The binder covers a mixed surface on an ASCH domain-containing protein: a cluster of lysines and arginines, a strand with accessible backbone, and an adjoining patch of aromatic and aliphatic side chains. The target comes from bacterial candidate phyla, and the binder is an 89-residue helical minibinder.

Target sequence: MIHELKLQPAPFNAITAGTKGIECRLYDEKRQQIQLGDTLIFKRNPELEQTISAEVIGLLRYPTFSALFADFSPQMFGGESVEALEKLIYSFYSKEDEAKFGVLGIRIRLVD

Starting binder: NLPRDRETLRKLIDRIKDLGDRIKEKAGPSDDNAYNAGHAAFESREALKRGASAAEIKRLVREVRVSVKKAERDLKQVERDYLRRLANQ

Predicted structure:
């Protein structure tokens, strides 16, 4: 299955550079459809003209974003530190939604 | 000038954040358009806090304006899709 995800320039660039290997989202109904071996097409916001394709090579279930961030280096998420990652992610996800759905870390491998 | 551009950026941040929140309300907490509107607001707010250069602020004003126009279209589309679903139930 193919899934389209839109990213801001900084995380998009980190994927193309090969330093960001995990994308994280709420584990809501839409994200529950992602399976190992699926294709992600990342589109660079806001113009959506640049794309990059990746294979899903891992699905990491966590109760919170903070728990996920603690298990990997911050650079794997495209961040400088756990504190910076938390500040960003909780600026647009609520603790209530995090508790309701949980968190999915999506490990990726770029495809040509 | 820089003070004017900083004030313009603050208004655009408030606008893009509001649009993102409204998209989220109709499309759900994991919607990519809502997520990226919020991310754009966050990035621009952080730039203001760290005292970004006049050139960077001017660039962000231009970029966030593009993001606002996209978010306005996204909101209209989400609202149409919502109304269509209600009509079919």
């Amino acid at each position: 299955m193919i899934h389209e995800l839109k990213l801001q320039p900084a995380p998009f660039n980190a994927i193309t550079a090969g330093t960001k290997g995990i994308e994280c989202r709420l584990y809501d109904e839409k994200r529950q459809q992602i399976q190992l071996g699926d294709t992600l097409i990342f589109k660079r916001n806001p113009e959506l003209e640049q794309t990059i394709s990746a294979e899903v090579i891992g699905l990491l279930r966590y109760p919170t974003f903070s728990a996920l961030f603690a298990d990997f280096s911050p650079q794997m998420f495209g961040g400088e530190s756990v504190e910076a990652l938390e500040k960003l992610i909780y600026s647009f996800y609520s603790k209530e939604d995090e508790a309701k759905f949980g968190v999915l870390g999506i490990r990726i491998r770029l495809v040509d | 000038n820089l003070p004017r551009d900083r004030e313009t950026l603050r208004k655009l941040i408030d606008r893009i954040k509001d649009l993102g929140d409204r998209i989220k309300e109709k499309a759900g907490p994991s919607d990519d358009n809502a997520y990226n509107a919020g991310h754009a607001a966050f990035e621009s707010r952080e730039a203001l806090k760290r005292g970004a250069s006049a050139a960077e602020i001017k660039r962000l004003v231009r970029e966030v304006r593009v993001s606002v126009k996209k978010a306005e279209r996204d909101l209209k589309q989400v609202e149409r899709d919502y109304l269509r679903r209600l009509a079919n139930q």

All structures here are computed rather than measured, and every outcome rests on a structure prediction model's score for the interface. Replacements are always in the binder, and each design is made from the running best and compared with it.

## Design 1: S30G+V66A

What happens when S30G+V66A trims a loop residue and one on helix 3?

Prediction: The design ranks better and becomes the running best. G30 loses serine's side-chain hydrogen bond to target R31 but keeps the backbone one, while A66 still meets target P46. Binder D32 loses its contacts with target K6. Glycine may ease the loop's turn, though neither replacement is tested alone.

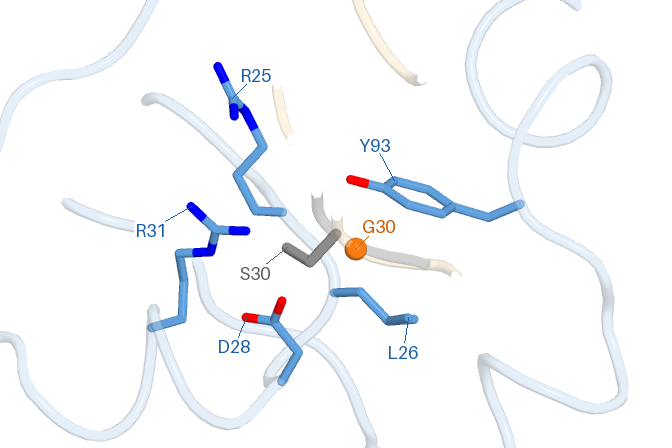
S30G near target R25, L26, D28, R31 and Y93, with the old side chain gray, the new residue orange and the target blue. These views use one predicted model apiece and draw its polar contacts as dashes; the description keeps to bonds found in a majority of the models.

## Design 2: K70Y+Y82L

How does helix 3 respond to K70Y+Y82L?

Prediction: The ranking is about the same, so the running best stays. Y70 removes a positive charge near target K6 and touches target P46 and E47, but leaves N45 and L48, perhaps an even trade. Position 82 makes no lasting contact either way.

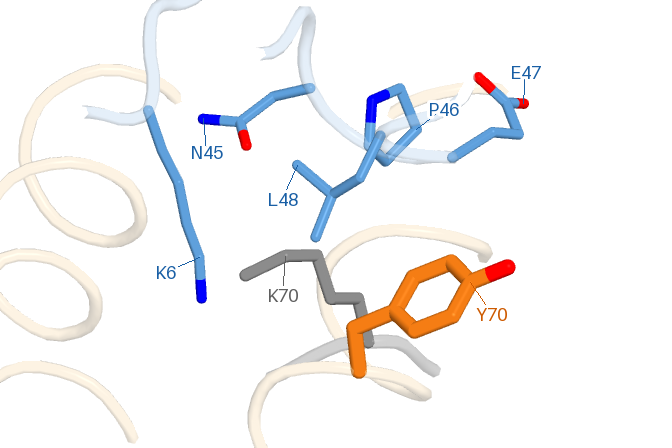
K70Y with target K6, N45, P46, E47 and L48.

## Design 3: N36V

What follows when N36V puts a nonpolar side chain on helix 2?

Prediction: It is predicted to improve binding and is carried forward. Asparagine hydrogen-bonds to the backbone of target K6 and Q8. Valine gives that up, stays against K6 and N45, and adds L7. Nonpolar contact may be worth more here, since a buried amide must shed its water.

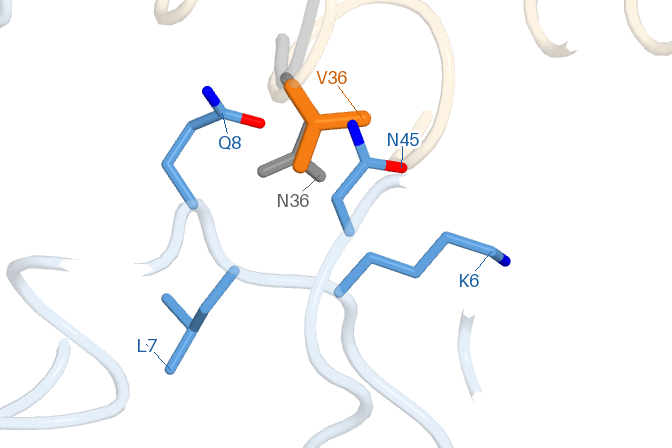
N36V with target K6, L7, Q8 and N45.

## Design 4: F42L

Does removing an aromatic ring from helix 2 with F42L matter?

Prediction: The score hardly moves, and F42 stays. Leucine loses target K87 but still rests against L88 and S91, so the ring appears dispensable.

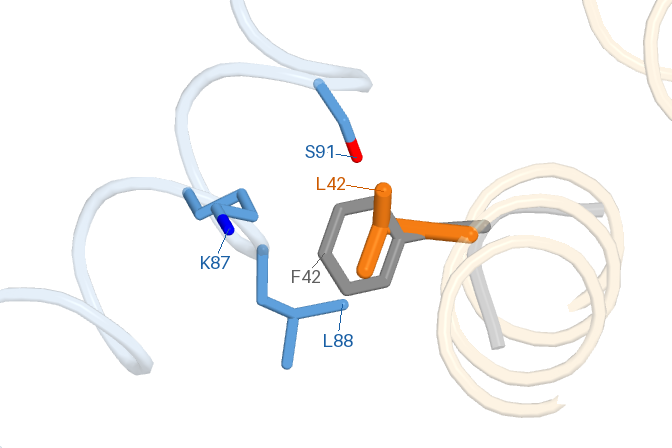
F42L with target K87, L88 and S91.

## Design 5: P29N+D32N

What do the amides of P29N+D32N do where the loop enters helix 2?

Prediction: The design is inferior by the score and is dropped. Proline's contacts with target L26, D97 and F101 give way to a hydrogen bond to D97. N32 hydrogen-bonds to target R25 and the backbone of E4 and K6, but loses the salt bridges to R25 and R31. Either loss could outweigh the new bonds.

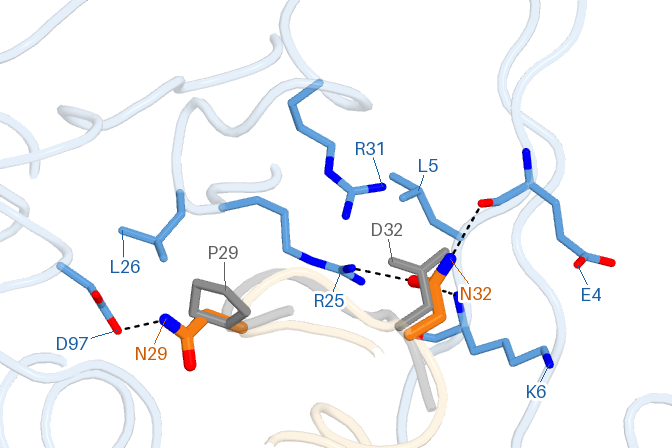
P29N+D32N with target E4, K6, R25, L26, R31 and D97.

## Design 6: Y35K+S67A

How does Y35K+S67A, on helices 2 and 3, fare?

Prediction: It ranks far worse and is set aside. Tyrosine lies against target R25, F92 and Y93. Lysine keeps the aromatic neighbors and forms a salt bridge with target E23, but brings its charge close to R25, a plausible penalty. S67A, which removes a glancing touch on target N45 and P46, may also contribute.

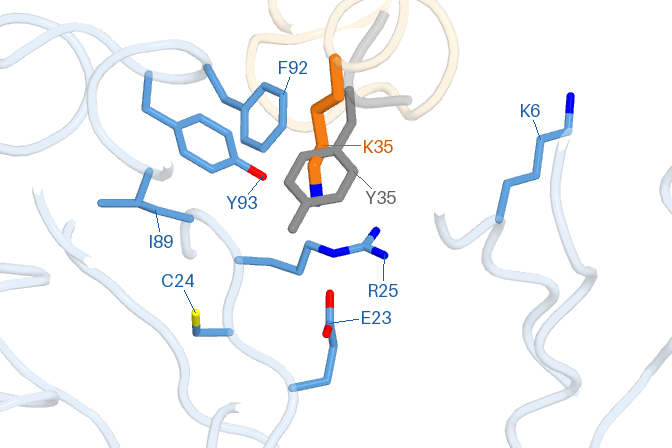
Y35K with target E23, R25, F92 and Y93.

## Design 7: P29L+G30L

What if P29L+G30L puts leucines in the loop?

Prediction: The pair is predicted to impair binding greatly and is not kept. L29 retains only target D97. L30 reaches target L26, D28 and Y93 but loses the backbone hydrogen bond to R31, and binder K24 loses its bond to the backbone of target F92. Proline and glycine may set a loop shape that leucines disturb.

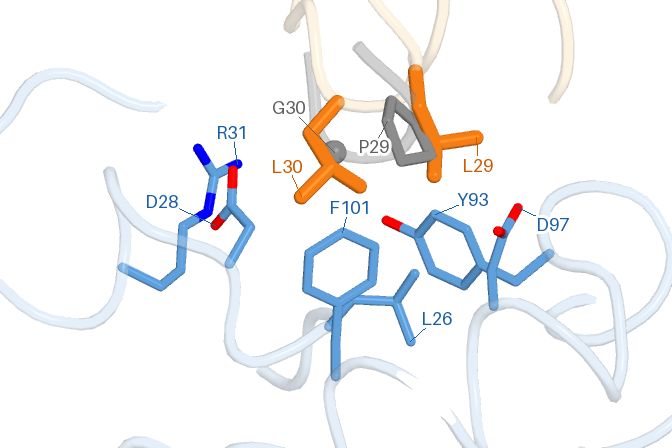
P29L+G30L with target L26, D28, R31, Y93, D97 and F101.

## Design 8: Y35M+H39S

What comes of replacing two rings on helix 2 with Y35M+H39S?

Prediction: The design ranks about level, leaving the running best unchanged. M35 touches only target F92, while S39 keeps target Q8 and F92 but loses P11 and L88. Binder D32 regains its hydrogen bond to the backbone of target K6, so gains may offset losses.

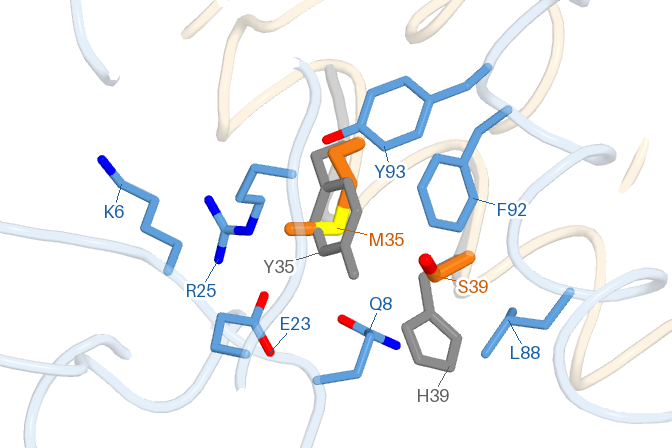
Y35M+H39S with target Q8, R25, L88, F92 and Y93.

## Design 9: D32K+K70N

What happens when D32K+K70N reverses one charge and removes another?

Prediction: The design is far inferior by the score and is discarded. The model cannot place it reliably, so its contacts are unknown. Lysine at 32 would probably repel target R25 and R31, aspartate's former partners, though losing binder K70, which hydrogen-bonds to target N45, may matter too.

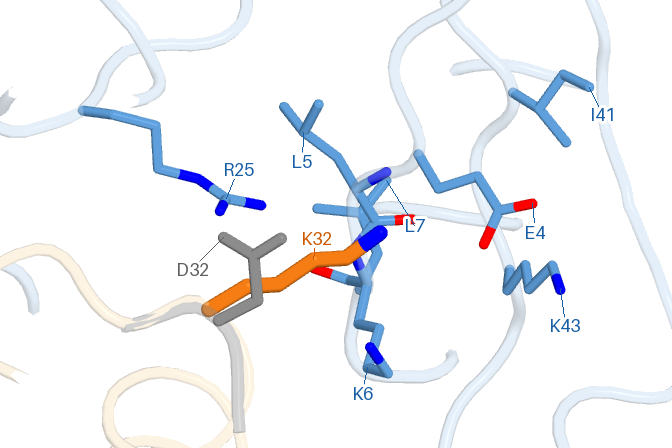
D32K laid onto the earlier design's pose, with target E4, L5, K6, L7 and R25.

## Design 10: Y35M+V78A

How does methionine fare alongside a helix 3 replacement in Y35M+V78A?

Prediction: This design is superior by the score and becomes the running best. M35 keeps tyrosine's contacts with target R25, F92 and Y93, while position 78 has no stable contact before or after. Target K6 gains a backbone hydrogen bond with binder D32 and a contact with binder K70. Flexible methionine may fit well when binder H39 is present, but its effect is not separated from V78A.

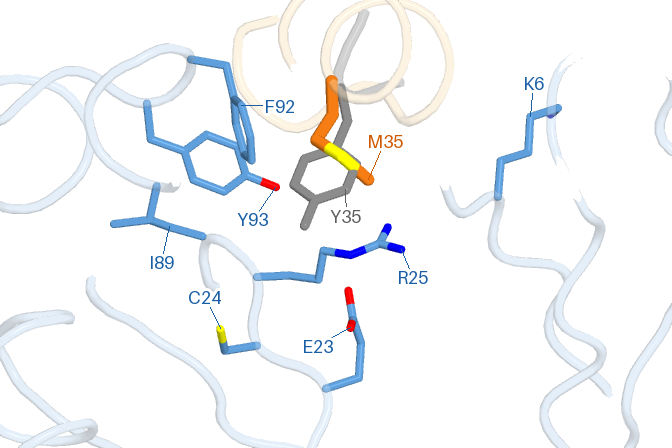
Y35M with target K6, R25, F92 and Y93.

## Design 11: E46W

Does the bulk of E46W on helix 2 change anything?

Prediction: The ranking is essentially unchanged, and E46 stays. Although it pairs with target K87 in the starting binder, it has no persistent contact in the running best, and tryptophan makes none either.

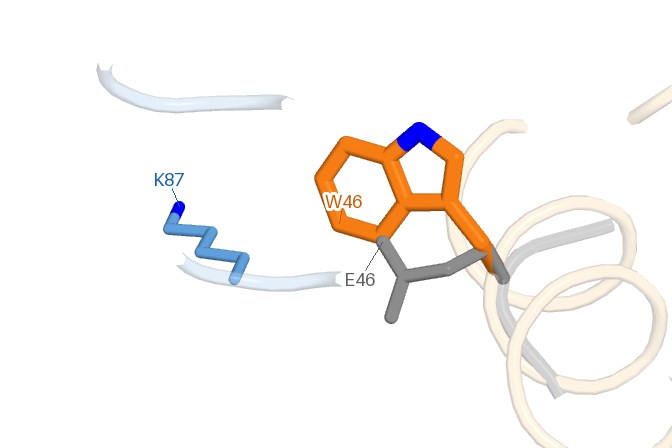
E46W with target K87.

## Design 12: I13A+V64T

What about I13A+V64T, on helices 1 and 3?

Prediction: It scores much the same and is not adopted. Neither position engages the target before or after, and binder K70 loses its touch on target K6 at no evident cost.

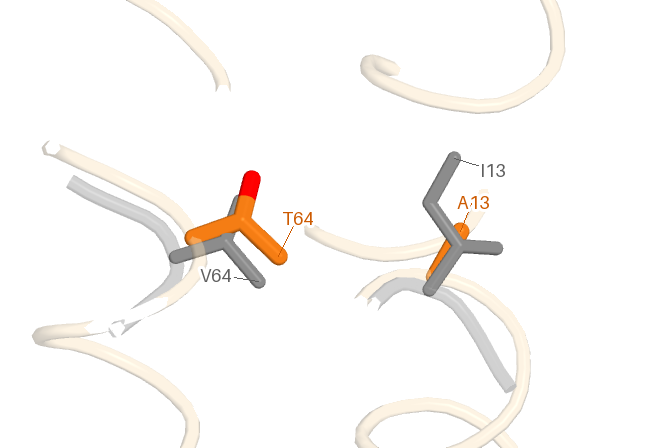
I13A+V64T, with no target residue near enough to draw.

## Design 13: E43Q

What does neutralizing a helix 2 charge with E43Q do?

Prediction: The design ranks about equally, so E43 remains. Its hydrogen bond to target Q8 fades to a graze, and binder M35 loses target Y93, suggesting neither contact is decisive.

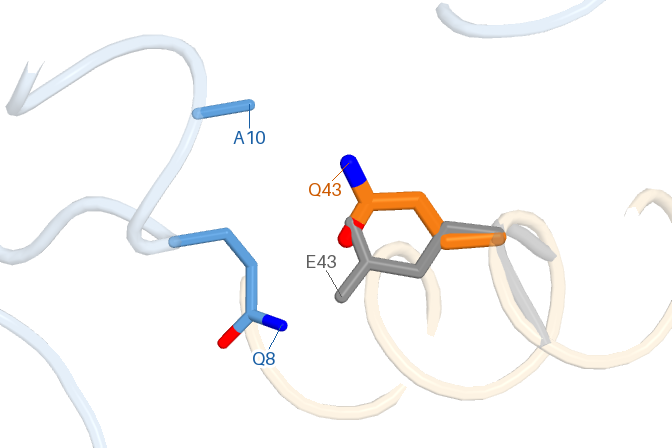
E43Q with target Q8 and A10.

## Design 14: A66Y

How does a larger side chain, A66Y, suit helix 3?

Prediction: Binding is predicted to stay similar, and A66 is retained. Alanine only skims target P46, whereas tyrosine lies against P46 and E47. Binder K70 meanwhile fits less closely against target K6 and N45, possibly cancelling the gain.

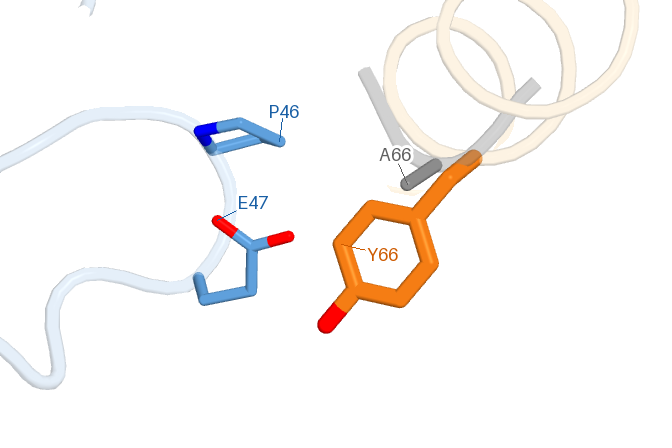
A66Y with target P46 and E47.

## Design 15: F42G

What if F42G removes the side chain altogether?

Prediction: The score is little changed, and the running best stands. Glycine loses target K87 and merely brushes L88 and S91, so phenylalanine's contacts seem to contribute little.

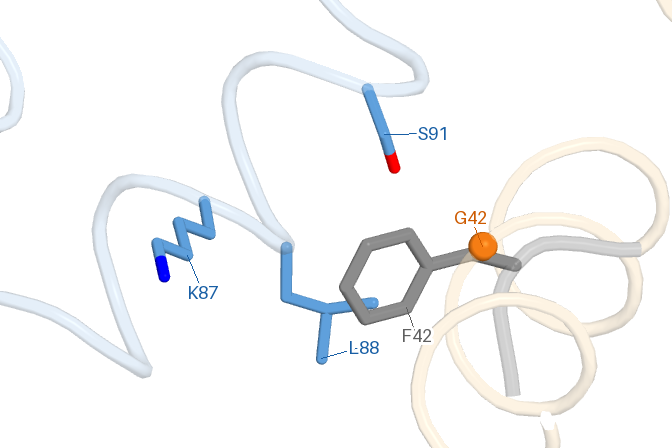
F42G with target K87, L88 and S91.

## Design 16: P29K+D32M

How does the junction of the loop and helix 2 take P29K+D32M?

Prediction: The design ranks far worse and is rejected. No dependable binding arrangement emerges. Methionine cannot reproduce aspartate's salt bridges to target R25, K30 and R31, and lysine replaces rigid proline with a flexible positive charge. Either could be responsible.

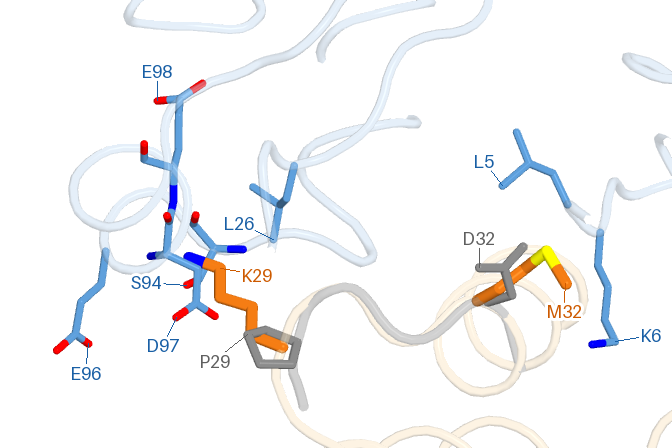
P29K+D32M laid onto the earlier design's pose, with target L5, K6, L26 and D97.

## What the target wants

Design 10 is best overall, carrying S30G+Y35M+N36V+V66A+V78A. It ranks far better than the start, with a confidently modelled interface.

Final binder: NLPRDRETLRKLIDRIKDLGDRIKEKAGPGDDNAMVAGHAAFESREALKRGASAAEIKRLVREVRASVKKAERDLKQAERDYLRRLANQ

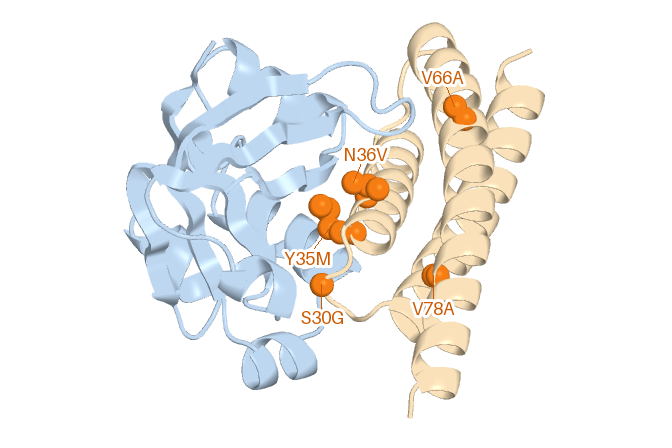
The final complex, with the target pale blue, the binder pale orange and side chains that differ from the start as orange spheres.

The predictions favor aspartate at binder position 32, facing target R25, K30 and R31, preceded by proline and glycine at 29 and 30, although all these positions are tested only in paired replacements. They also favor nonpolar side chains on helix 2: valine at 36 against target K6, L7 and N45, the only isolated gain, and probably methionine at 35 against target R25, F92 and Y93, with binder H39 alongside.

Binder positions 42, 43 and 46 tolerate the replacements tried, and bulk at 66 brings no predicted benefit. The rankings argue against removing or reversing the charge at 32, placing a positive charge at 35, and filling the loop with large side chains.